# Mutating a nanobody against ribosomal protein uL29

The target was the bacterial large ribosomal subunit protein uL29.

Target sequence: MKNYELREMDIAELKLQLQELNRTMFNLRYQKITNRLENNLRIRDVRREIARVNTIITEKTKSVERKA

Starting nanobody, numbered sequentially rather than by an antibody scheme: QVQLQESGGGLVQAGGSLRLSCAASGRTSSLVLMAWFRQTPGKEREFVAAIDLDVGYTLYADSVKGRLTISRGNAKNTVSLQMNVLKPDDTAVYYCAADSEDSDRPLDYWGQGTQVTVSS

Co-folded model of the target and the binder:
């Protein structure tokens, strides 16, 4: 998902996206430990996506704190 | 870097229960998943259960669903395997394993194993 698409989401939507990514990551790691994972780059890609979503959540949280 | 130590194995009668524990020491902050495997002589190691150390998702082999429960401790350094309604087929050496976010290789860390023996 592109950064502009993530930045259009509110914090609640981003947290739901993060839950989906965490479940995907767990399934990929399970595939890795059972030798069923064909492409380790998928783990790297999901890790990067989790980091992007967390960064955007932090940015949006800081914006709310400044208004308060 | 990470050392794993199992405990809690032993001899139990069929239908009984055991609780295995695995303690991780060393650089445990990078651990993301811990798992239990088991092995009988002459066979390959068999996946038993896994738990995500951050979020707590669990997964079980079909052969143990409903009887075995994996759980994690307060920190990312301890997991347990509660084993109920044990069968002779559950007799094996049980290994704790861990995966780290810093490694592309599956399951870099393994314990020494603990023997579980289920008698008829």
């Amino acid at each position: 998902m592109k950064n502009y698409e993530l930045r259009e989401m509110d914090i609640a939507e981003l947290k739901l996206q993060l839950q989906e990514l965490n479940r995907t990551m767990f399934n990929l790691r399970y595939q890795k430990i059972t030798n069923r994972l064909e492409n380790n780059l998928r783990i790297r890609d999901v890790r990067r996506e989790i980091a992007r979503v967390n960064t955007i959540i932090t940015e949006k949280t800081k914006s709310v704190e400044r208004k308060a | 870097q990470v050392q794993l130590q199992e405990s809690g194995g032993g001899l139990v009668q069929a239908g009984g229960s055991l609780r295995l524990s695995c303690a991780a020491s060393g650089r445990t902050s990078s651990l993301v998943l811990m798992a239990w495997f088991r092995q009988t002589p002459g066979k390959e190691r068999e996946f038993v259960a896994a738990i995500d150390l951050d979020v707590g998702y669990t997964l079980y082999a079909d052969s143990v669903k409903g009887r075995l429960t994996i759980s994690r401790g307060n920190a990312k350094n301890t997991v347990s395997l509660q084993m109920n309604v044990l069968k002779p087929d559950d007799t094996a050496v049980y290994y704790c394993a861990a995966d780290s976010e810093d490694s592309d290789r599956p399951l870099d860390y393994w314990g020494q194993g603990t023997q579980v023996t289920v008698s008829s």

All structures and effects on binding described here were computed predictions, and none was measured.

## 1. L59→P + S100→R

The binder's L59, in CDR2, lay against target F26 and Y30, while S100 in CDR3 had no lasting contact. Once L59→P + S100→R was made, the predicted interaction was undermined. The mutant could not be placed reliably on the target. Proline may have distorted the backbone, or arginine may have been repelled by the basic target surface.

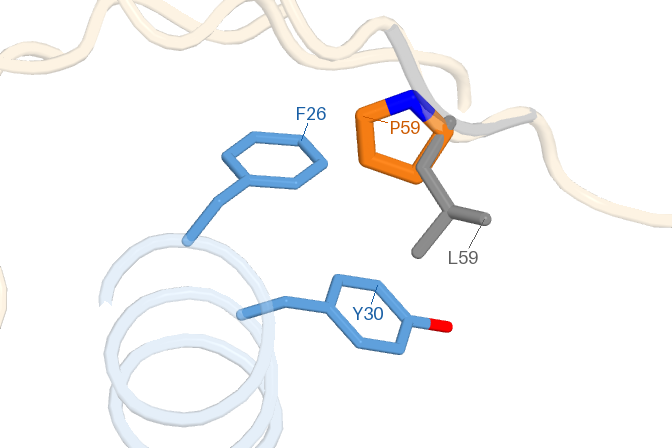
L59→P overlaid on the parent's pose near target F26 and Y30, with the old side chain gray, the new one orange and target residues blue. In every panel, a dashed line is a polar contact in that particular model; the text follows the consensus of the predictions, so the two can differ.

## 2. V55→F

V55 in CDR2 touched target N22. Following V55→F, the binder was predicted to bind more strongly. Phenylalanine met the same residue, perhaps covering it more fully than the small valine had. This mutant became the parent sequence.

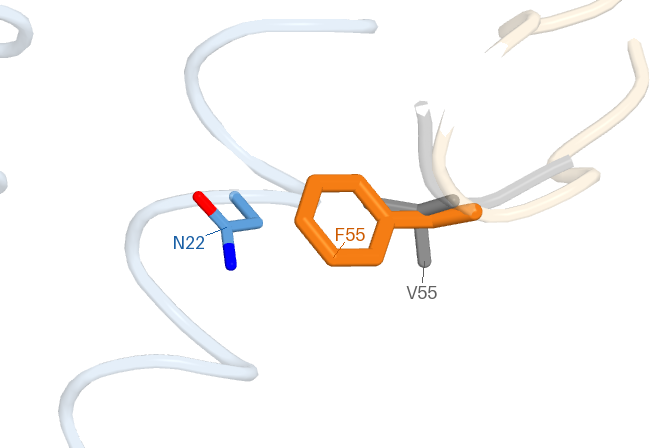
V55→F beside target N22.

## 3. F55→H + D99→L

F55 rested on target N22. D99 in CDR3, which had originally formed a salt bridge with target K32, now only grazed target R29. The binder with F55→H + D99→L was a far stronger predicted hit than the parent sequence, and replaced it.

H55 added a hydrogen bond to N22, and L99 settled against R29 and K32. Arginine and lysine have long hydrocarbon stems, which can make good partners for leucine. Elsewhere, binder F37 reached target T34, P106 reached target I43, and D104 formed a salt bridge with target R47, although L107 left target I33. CDR3 seemed to have reseated, but neither mutation could be credited alone.

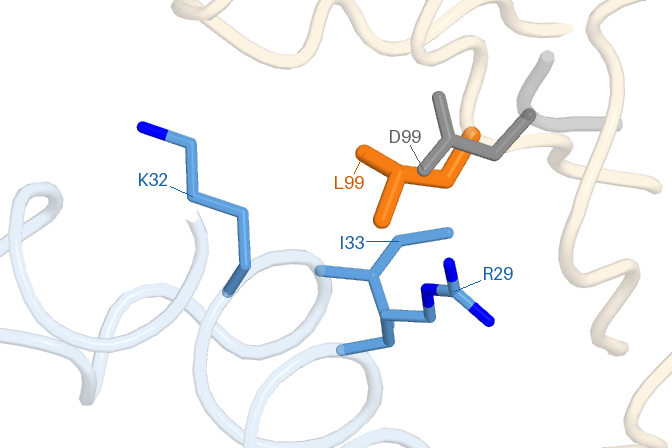
D99→L with target R29, K32 and I33.

## 4. D52→N + Y57→K + L99→Q

In CDR2, D52 touched target F26, and Y57 spanned target N22, R23 and F26. L99 lay along target R29 and K32. Predicted binding after D52→N + Y57→K + L99→Q was far weaker, and no dependable pose emerged. Removing an acid and adding a lysine near target arginines may have been unfavorable, as may making position 99 polar.

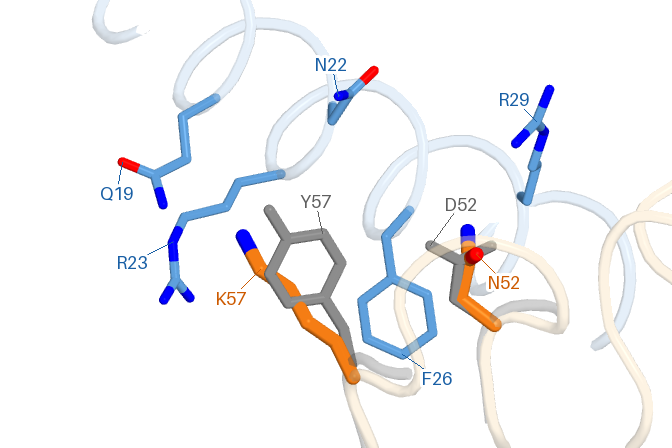
Y57→K and D52→N overlaid on the parent's pose near target Q19, N22, R23, F26 and R29.

## 5. L33→I

L33 in CDR1 sat among target F26, R29 and I33. With L33→I, the complex was predicted to form less readily. Isoleucine kept F26 and R29 but missed target I33, and binder P106 lost target I43. The two side chains are isomers, so shape was the likely cause: isoleucine branches next to the backbone, whereas leucine carries its fork farther out.

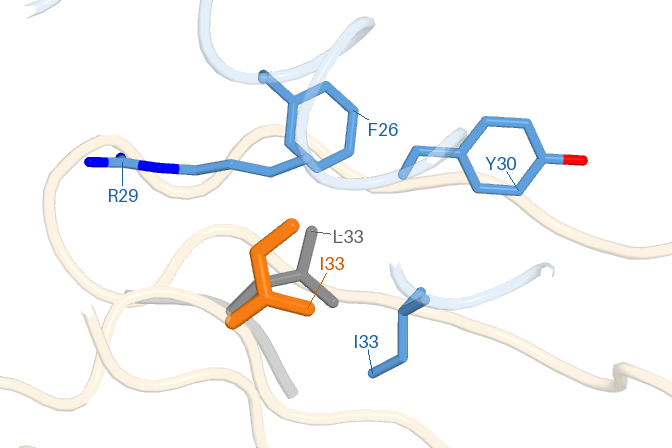
L33→I among target F26, R29, Y30 and I33.

## 6. Y57→W + L99→H + D104→Q

Y57 covered target N22, R23 and F26, and L99 met target R29 and K32. D104 in CDR3 touched target R44 and paired with target R47. Once Y57→W + L99→H + D104→Q was made, the modelled interaction was severely undermined. The binder's position became uncertain. Extra bulk at 57, polarity at 99 and the missing charge at 104 were all plausible causes.

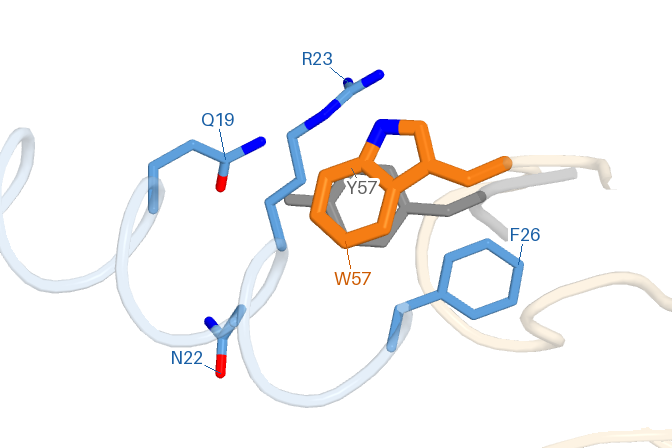
Y57→W near target Q19, N22, R23 and F26.

## 7. D52→R + L99→A

D52 bordered target F26, and L99 leaned on target R29 and K32. Following D52→R + L99→A, the binder was expected to bind much more weakly. No trustworthy arrangement of the complex was found. Arginine put a bulky positive group near R29, and alanine removed most of the leucine's surface, so either could have contributed.

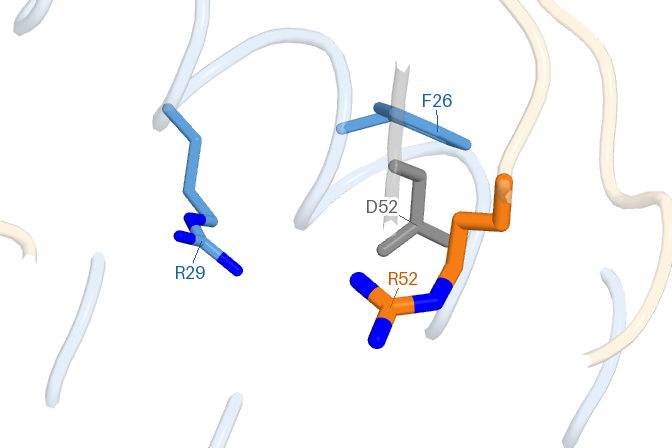
D52→R near target F26 and R29.

## 8. T58→V + L99→Q

T58 in CDR2 only brushed target F26, while L99 contacted target R29 and K32. The binder with T58→V + L99→Q was a weaker predicted hit than the parent sequence. V58 remained peripheral. Q99 kept R29 but lost K32, as did binder P106. This suggested that a polar amide supported the packing around K32 less well than leucine, though an effect of V58 could not be excluded.

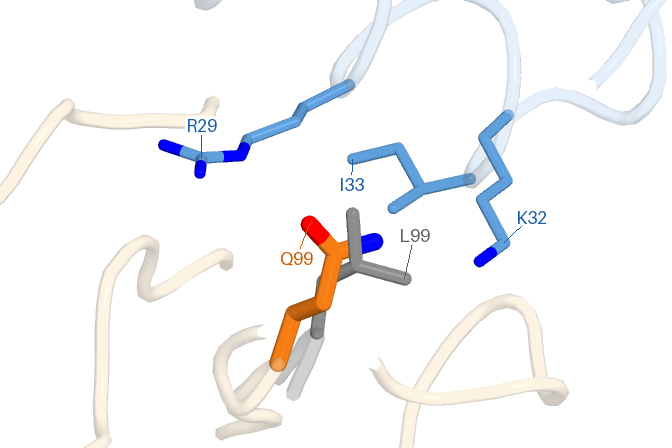
L99→Q with target R29, K32 and I33.

## 9. H55→Q

H55 lay against target N22 and hydrogen-bonded to it. Predicted binding after H55→Q was about the same. Glutamine kept the contact without the hydrogen bond, and binder D54 gained a salt bridge with target R29. Either the hydrogen bond mattered little or the new pairing offset its loss. The parent sequence kept H55.

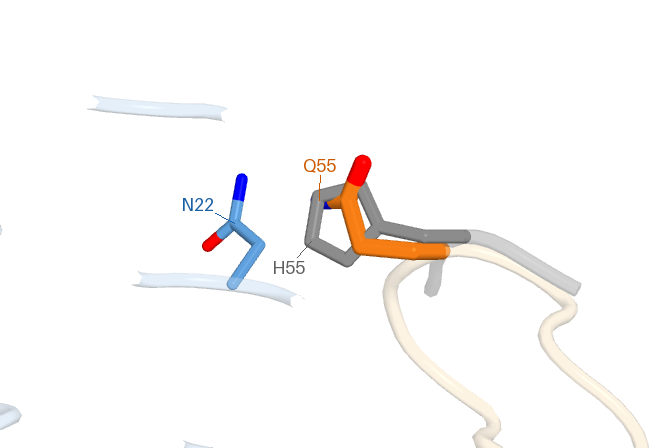
H55→Q beside target N22.

## 10. D54→N + D104→P

D54 in CDR2 had no consistent contact in the parent sequence, whereas D104 touched target R44 and formed a salt bridge with target R47. With D54→N + D104→P, the complex was predicted to form less readily.

N54 stayed clear of the target, and P104 only skimmed target K32. Binder D102 took over pairing with R47, F47 reached target I33, and S103 made a backbone hydrogen bond to K32. However, binder F37 lost target I33 and T34, and E101 lost its salt bridge to target R29. Proline probably reshaped CDR3, and the replacement contacts apparently did not compensate.

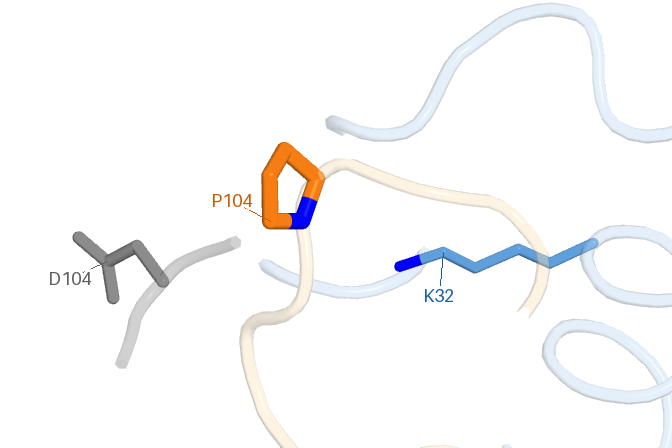
D104→P near target K32, with the parent binder overlaid on the mutant's pose.

## 11. V32→L + L99→V

V32 in CDR1 touched target R29, and L99 touched both R29 and target K32. Once V32→L + L99→V was made, the computed interaction was weakened. L32 retained R29 and binder A50 gained target F26, but V99 contacted target I33 instead of the two basic residues. Being hydrophobic may not have been enough at 99, where leucine's reach seemed useful, although L32 could have shared the blame.

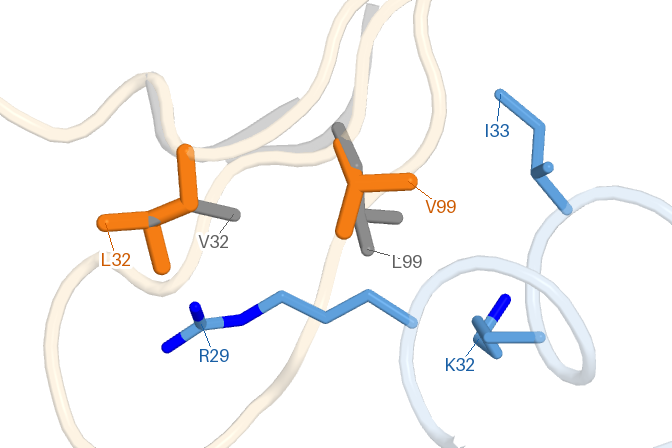
L99→V and V32→L with target R29, K32 and I33.

## 12. Y57→L

Y57 stretched across target N22, R23 and F26. Following Y57→L, the binder was predicted to bind about as strongly as before. Leucine gave up N22 but held R23 and F26, and binder A50 also met F26. A medium-sized hydrophobic side chain evidently sufficed without the ring or hydroxyl. The parent sequence retained Y57.

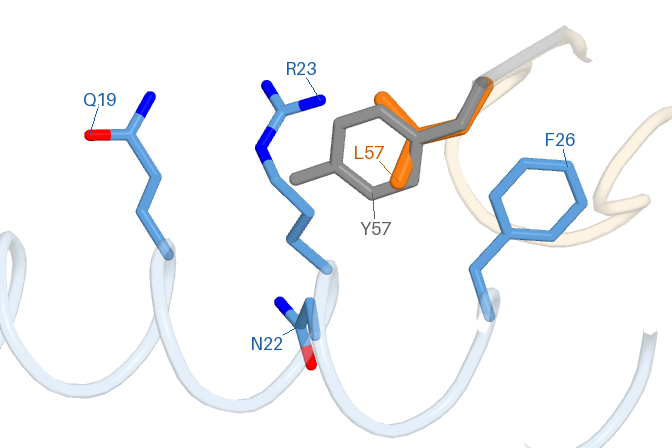
Y57→L near target Q19, N22, R23 and F26.

## 13. Y57→G + E101→D + P106→D

Y57 covered target N22, R23 and F26. In CDR3, E101 lay along target R29 and formed salt bridges with it and target R47, while P106 touched target K32 and I43. The binder with Y57→G + E101→D + P106→D was a far weaker predicted hit than the parent sequence.

Both aspartates preserved their predecessors' contacts, and D106 added a salt bridge to R47. G57, however, made only glancing contact with F26. Losing the side chain at 57 was the most visible explanation, though removing proline may also have loosened CDR3.

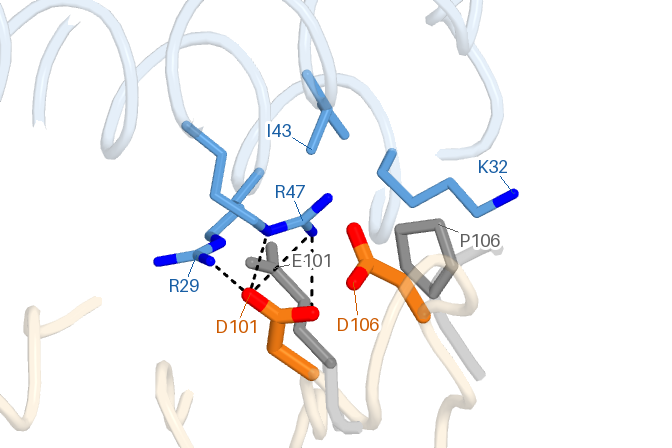
E101→D and P106→D with target R29, K32, I43 and R47.

## 14. V32→H + H55→F + L59→K

V32 touched target R29, H55 hydrogen-bonded to target N22, and L59 rested on target F26 and Y30. Predicted binding after V32→H + H55→F + L59→K was stronger, and this mutant became the parent sequence.

Each new residue kept the same partners, while the N22 hydrogen bond and the contact between binder F37 and target T34 disappeared. The contacts therefore did not explain the gain. Histidine can stack against arginine, and lysine can lay its stem and charge against aromatic rings, but neither contribution was isolated.

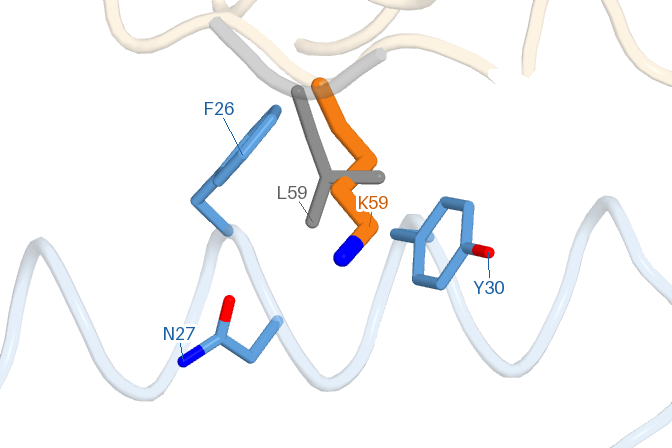
L59→K near target F26, N27 and Y30.

## 15. S103→D

S103 in CDR3 had only marginal contact with target R47. With S103→D, the complex was predicted to form about as readily. D103 found no regular partner, and binder D104 stopped lying against target R44. An extra acid seemed to offer little without a partner in reach, and the mutation was not kept.

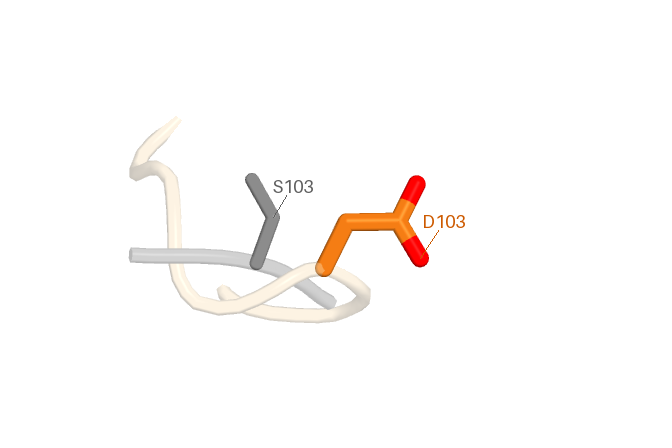
S103→D, with no target residue close enough to be drawn.

## 16. H32→Y

H32 lay against target R29. Once H32→Y was made, the predicted interaction was undermined. Tyrosine still touched R29, but binder E101 no longer lay along that arginine. The larger ring may have disturbed the way CDR1 and CDR3 shared it.

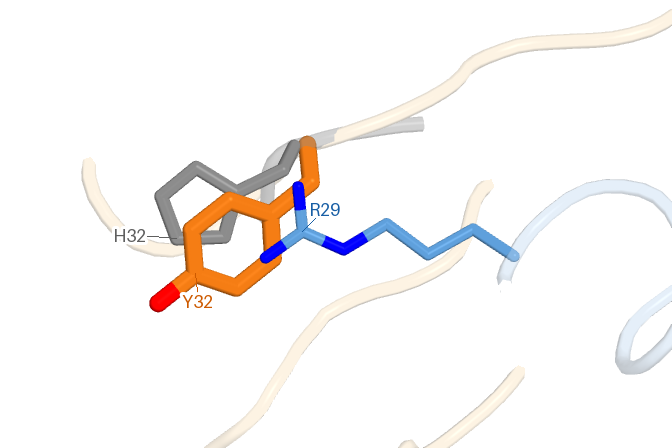
H32→Y beside target R29.

## 17. I51→F + A97→Y + E101→W

I51 in CDR2 grazed target F26, A97 in CDR3 grazed target I33, and E101 formed salt bridges with target R29 and R47. Following I51→F + A97→Y + E101→W, the binder was expected to bind more weakly.

F51 remained marginal, Y97 lay against I33, and W101 met target K32, N40 and I43. Binder F47, A50 and D54 gained contacts with target I33, F26 and R29, respectively. Yet the salt bridges from 101 were gone, binder L99 lost K32, and P106 lost I43. The added aromatic bulk seemed a poor exchange for well-placed charge and the existing CDR3 packing.

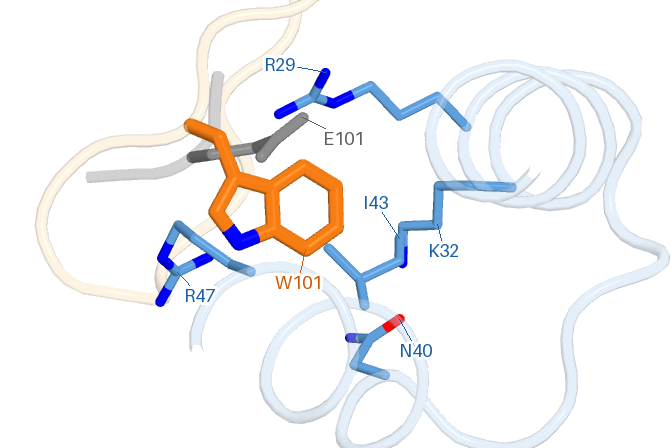
E101→W with target R29, K32, N40, I43 and R47.

## 18. H32→V + L33→V + K59→L

H32 touched target R29, L33 sat among target F26, R29 and I33, and K59 rested on target F26 and Y30. The binder with H32→V + L33→V + K59→L was a weaker predicted hit than the parent sequence.

The restored V32 and L59 kept those partners, and binder F37 and A50 gained target T34 and F26, respectively. As with isoleucine in mutant 5, V33 missed target I33 and binder P106 lost target I43. This again pointed to leucine's shape, though the two reversions may also have hurt.

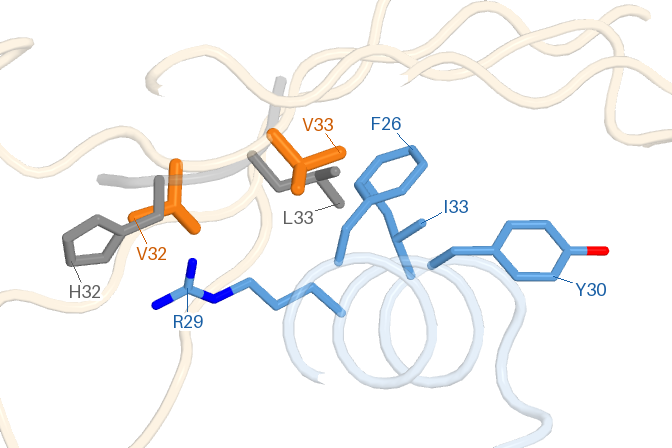
L33→V and H32→V among target F26, R29, Y30 and I33.

## 19. H32→P + A98→P + E101→D

H32 and E101 both lay against target R29, with E101 also forming salt bridges to it and target R47. A98 in CDR3 just reached target I33. Predicted binding after H32→P + A98→P + E101→D was far weaker.

P32 still touched R29, but P98 had no stable contact. D101 kept the salt bridges without lying along R29, while binder D104 and P106 lost their packing against target R44 and I43. The prolines may have strained the loops, and the shorter acid may have added to the cost.

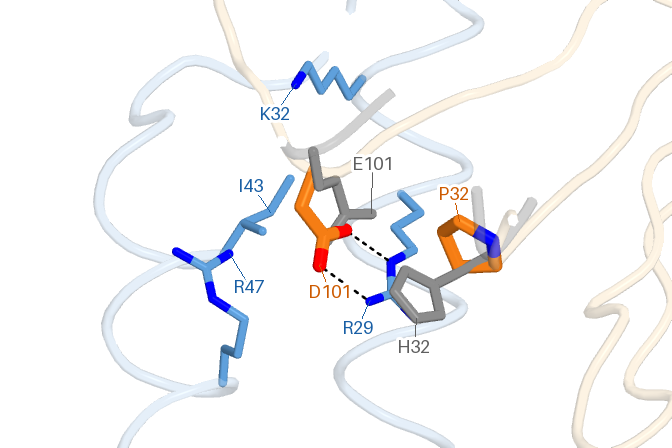
E101→D and H32→P with target R29, K32, I43 and R47.

## What this target wants from a binder

The best design was mutant 14, which carried V32→H + V55→F + L59→K + D99→L relative to the start. Its interface was modelled confidently, and its predicted binding was far stronger than the starting nanobody's.

Final sequence: QVQLQESGGGLVQAGGSLRLSCAASGRTSSLHLMAWFRQTPGKEREFVAAIDLDFGYTKYADSVKGRLTISRGNAKNTVSLQMNVLKPDDTAVYYCAALSEDSDRPLDYWGQGTQVTVSS

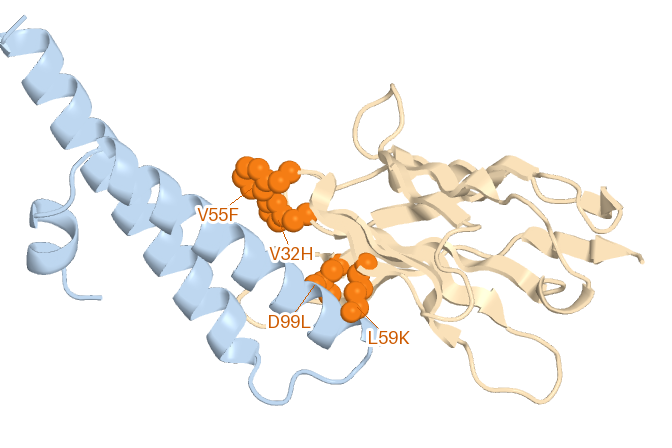
The final complex, with the target pale blue, the binder pale orange and the side chains that differ from the start as orange spheres.

The predictions favored covering the target's helical patch of F26, Y30 and I33. Binder L33 was central, and its leucine shape mattered. D52, Y57, K59 and framework residues F37 and F47 completed the cover. Position 57 accepted tyrosine or leucine. Position 55, facing target N22, accommodated phenylalanine, histidine or glutamine and did not need a hydrogen bond.

Around the target's basic residues, the predictions favored both packing and charge pairing. Leucine at binder position 99 lay along R29 and K32, a histidine at 32 touched R29, and P106 met K32 and I43. Acids at 101 and 104 paired with R29, R44 and R47, whereas an unpartnered acid at 103 added nothing evident.

The predictions argued most directly against isoleucine at 33 and tyrosine at 32. With less certainty, because the mutations came in groups, they also disfavored replacing D52, L99, E101 or D104, stripping the side chain from 57, and introducing prolines into the binding loops.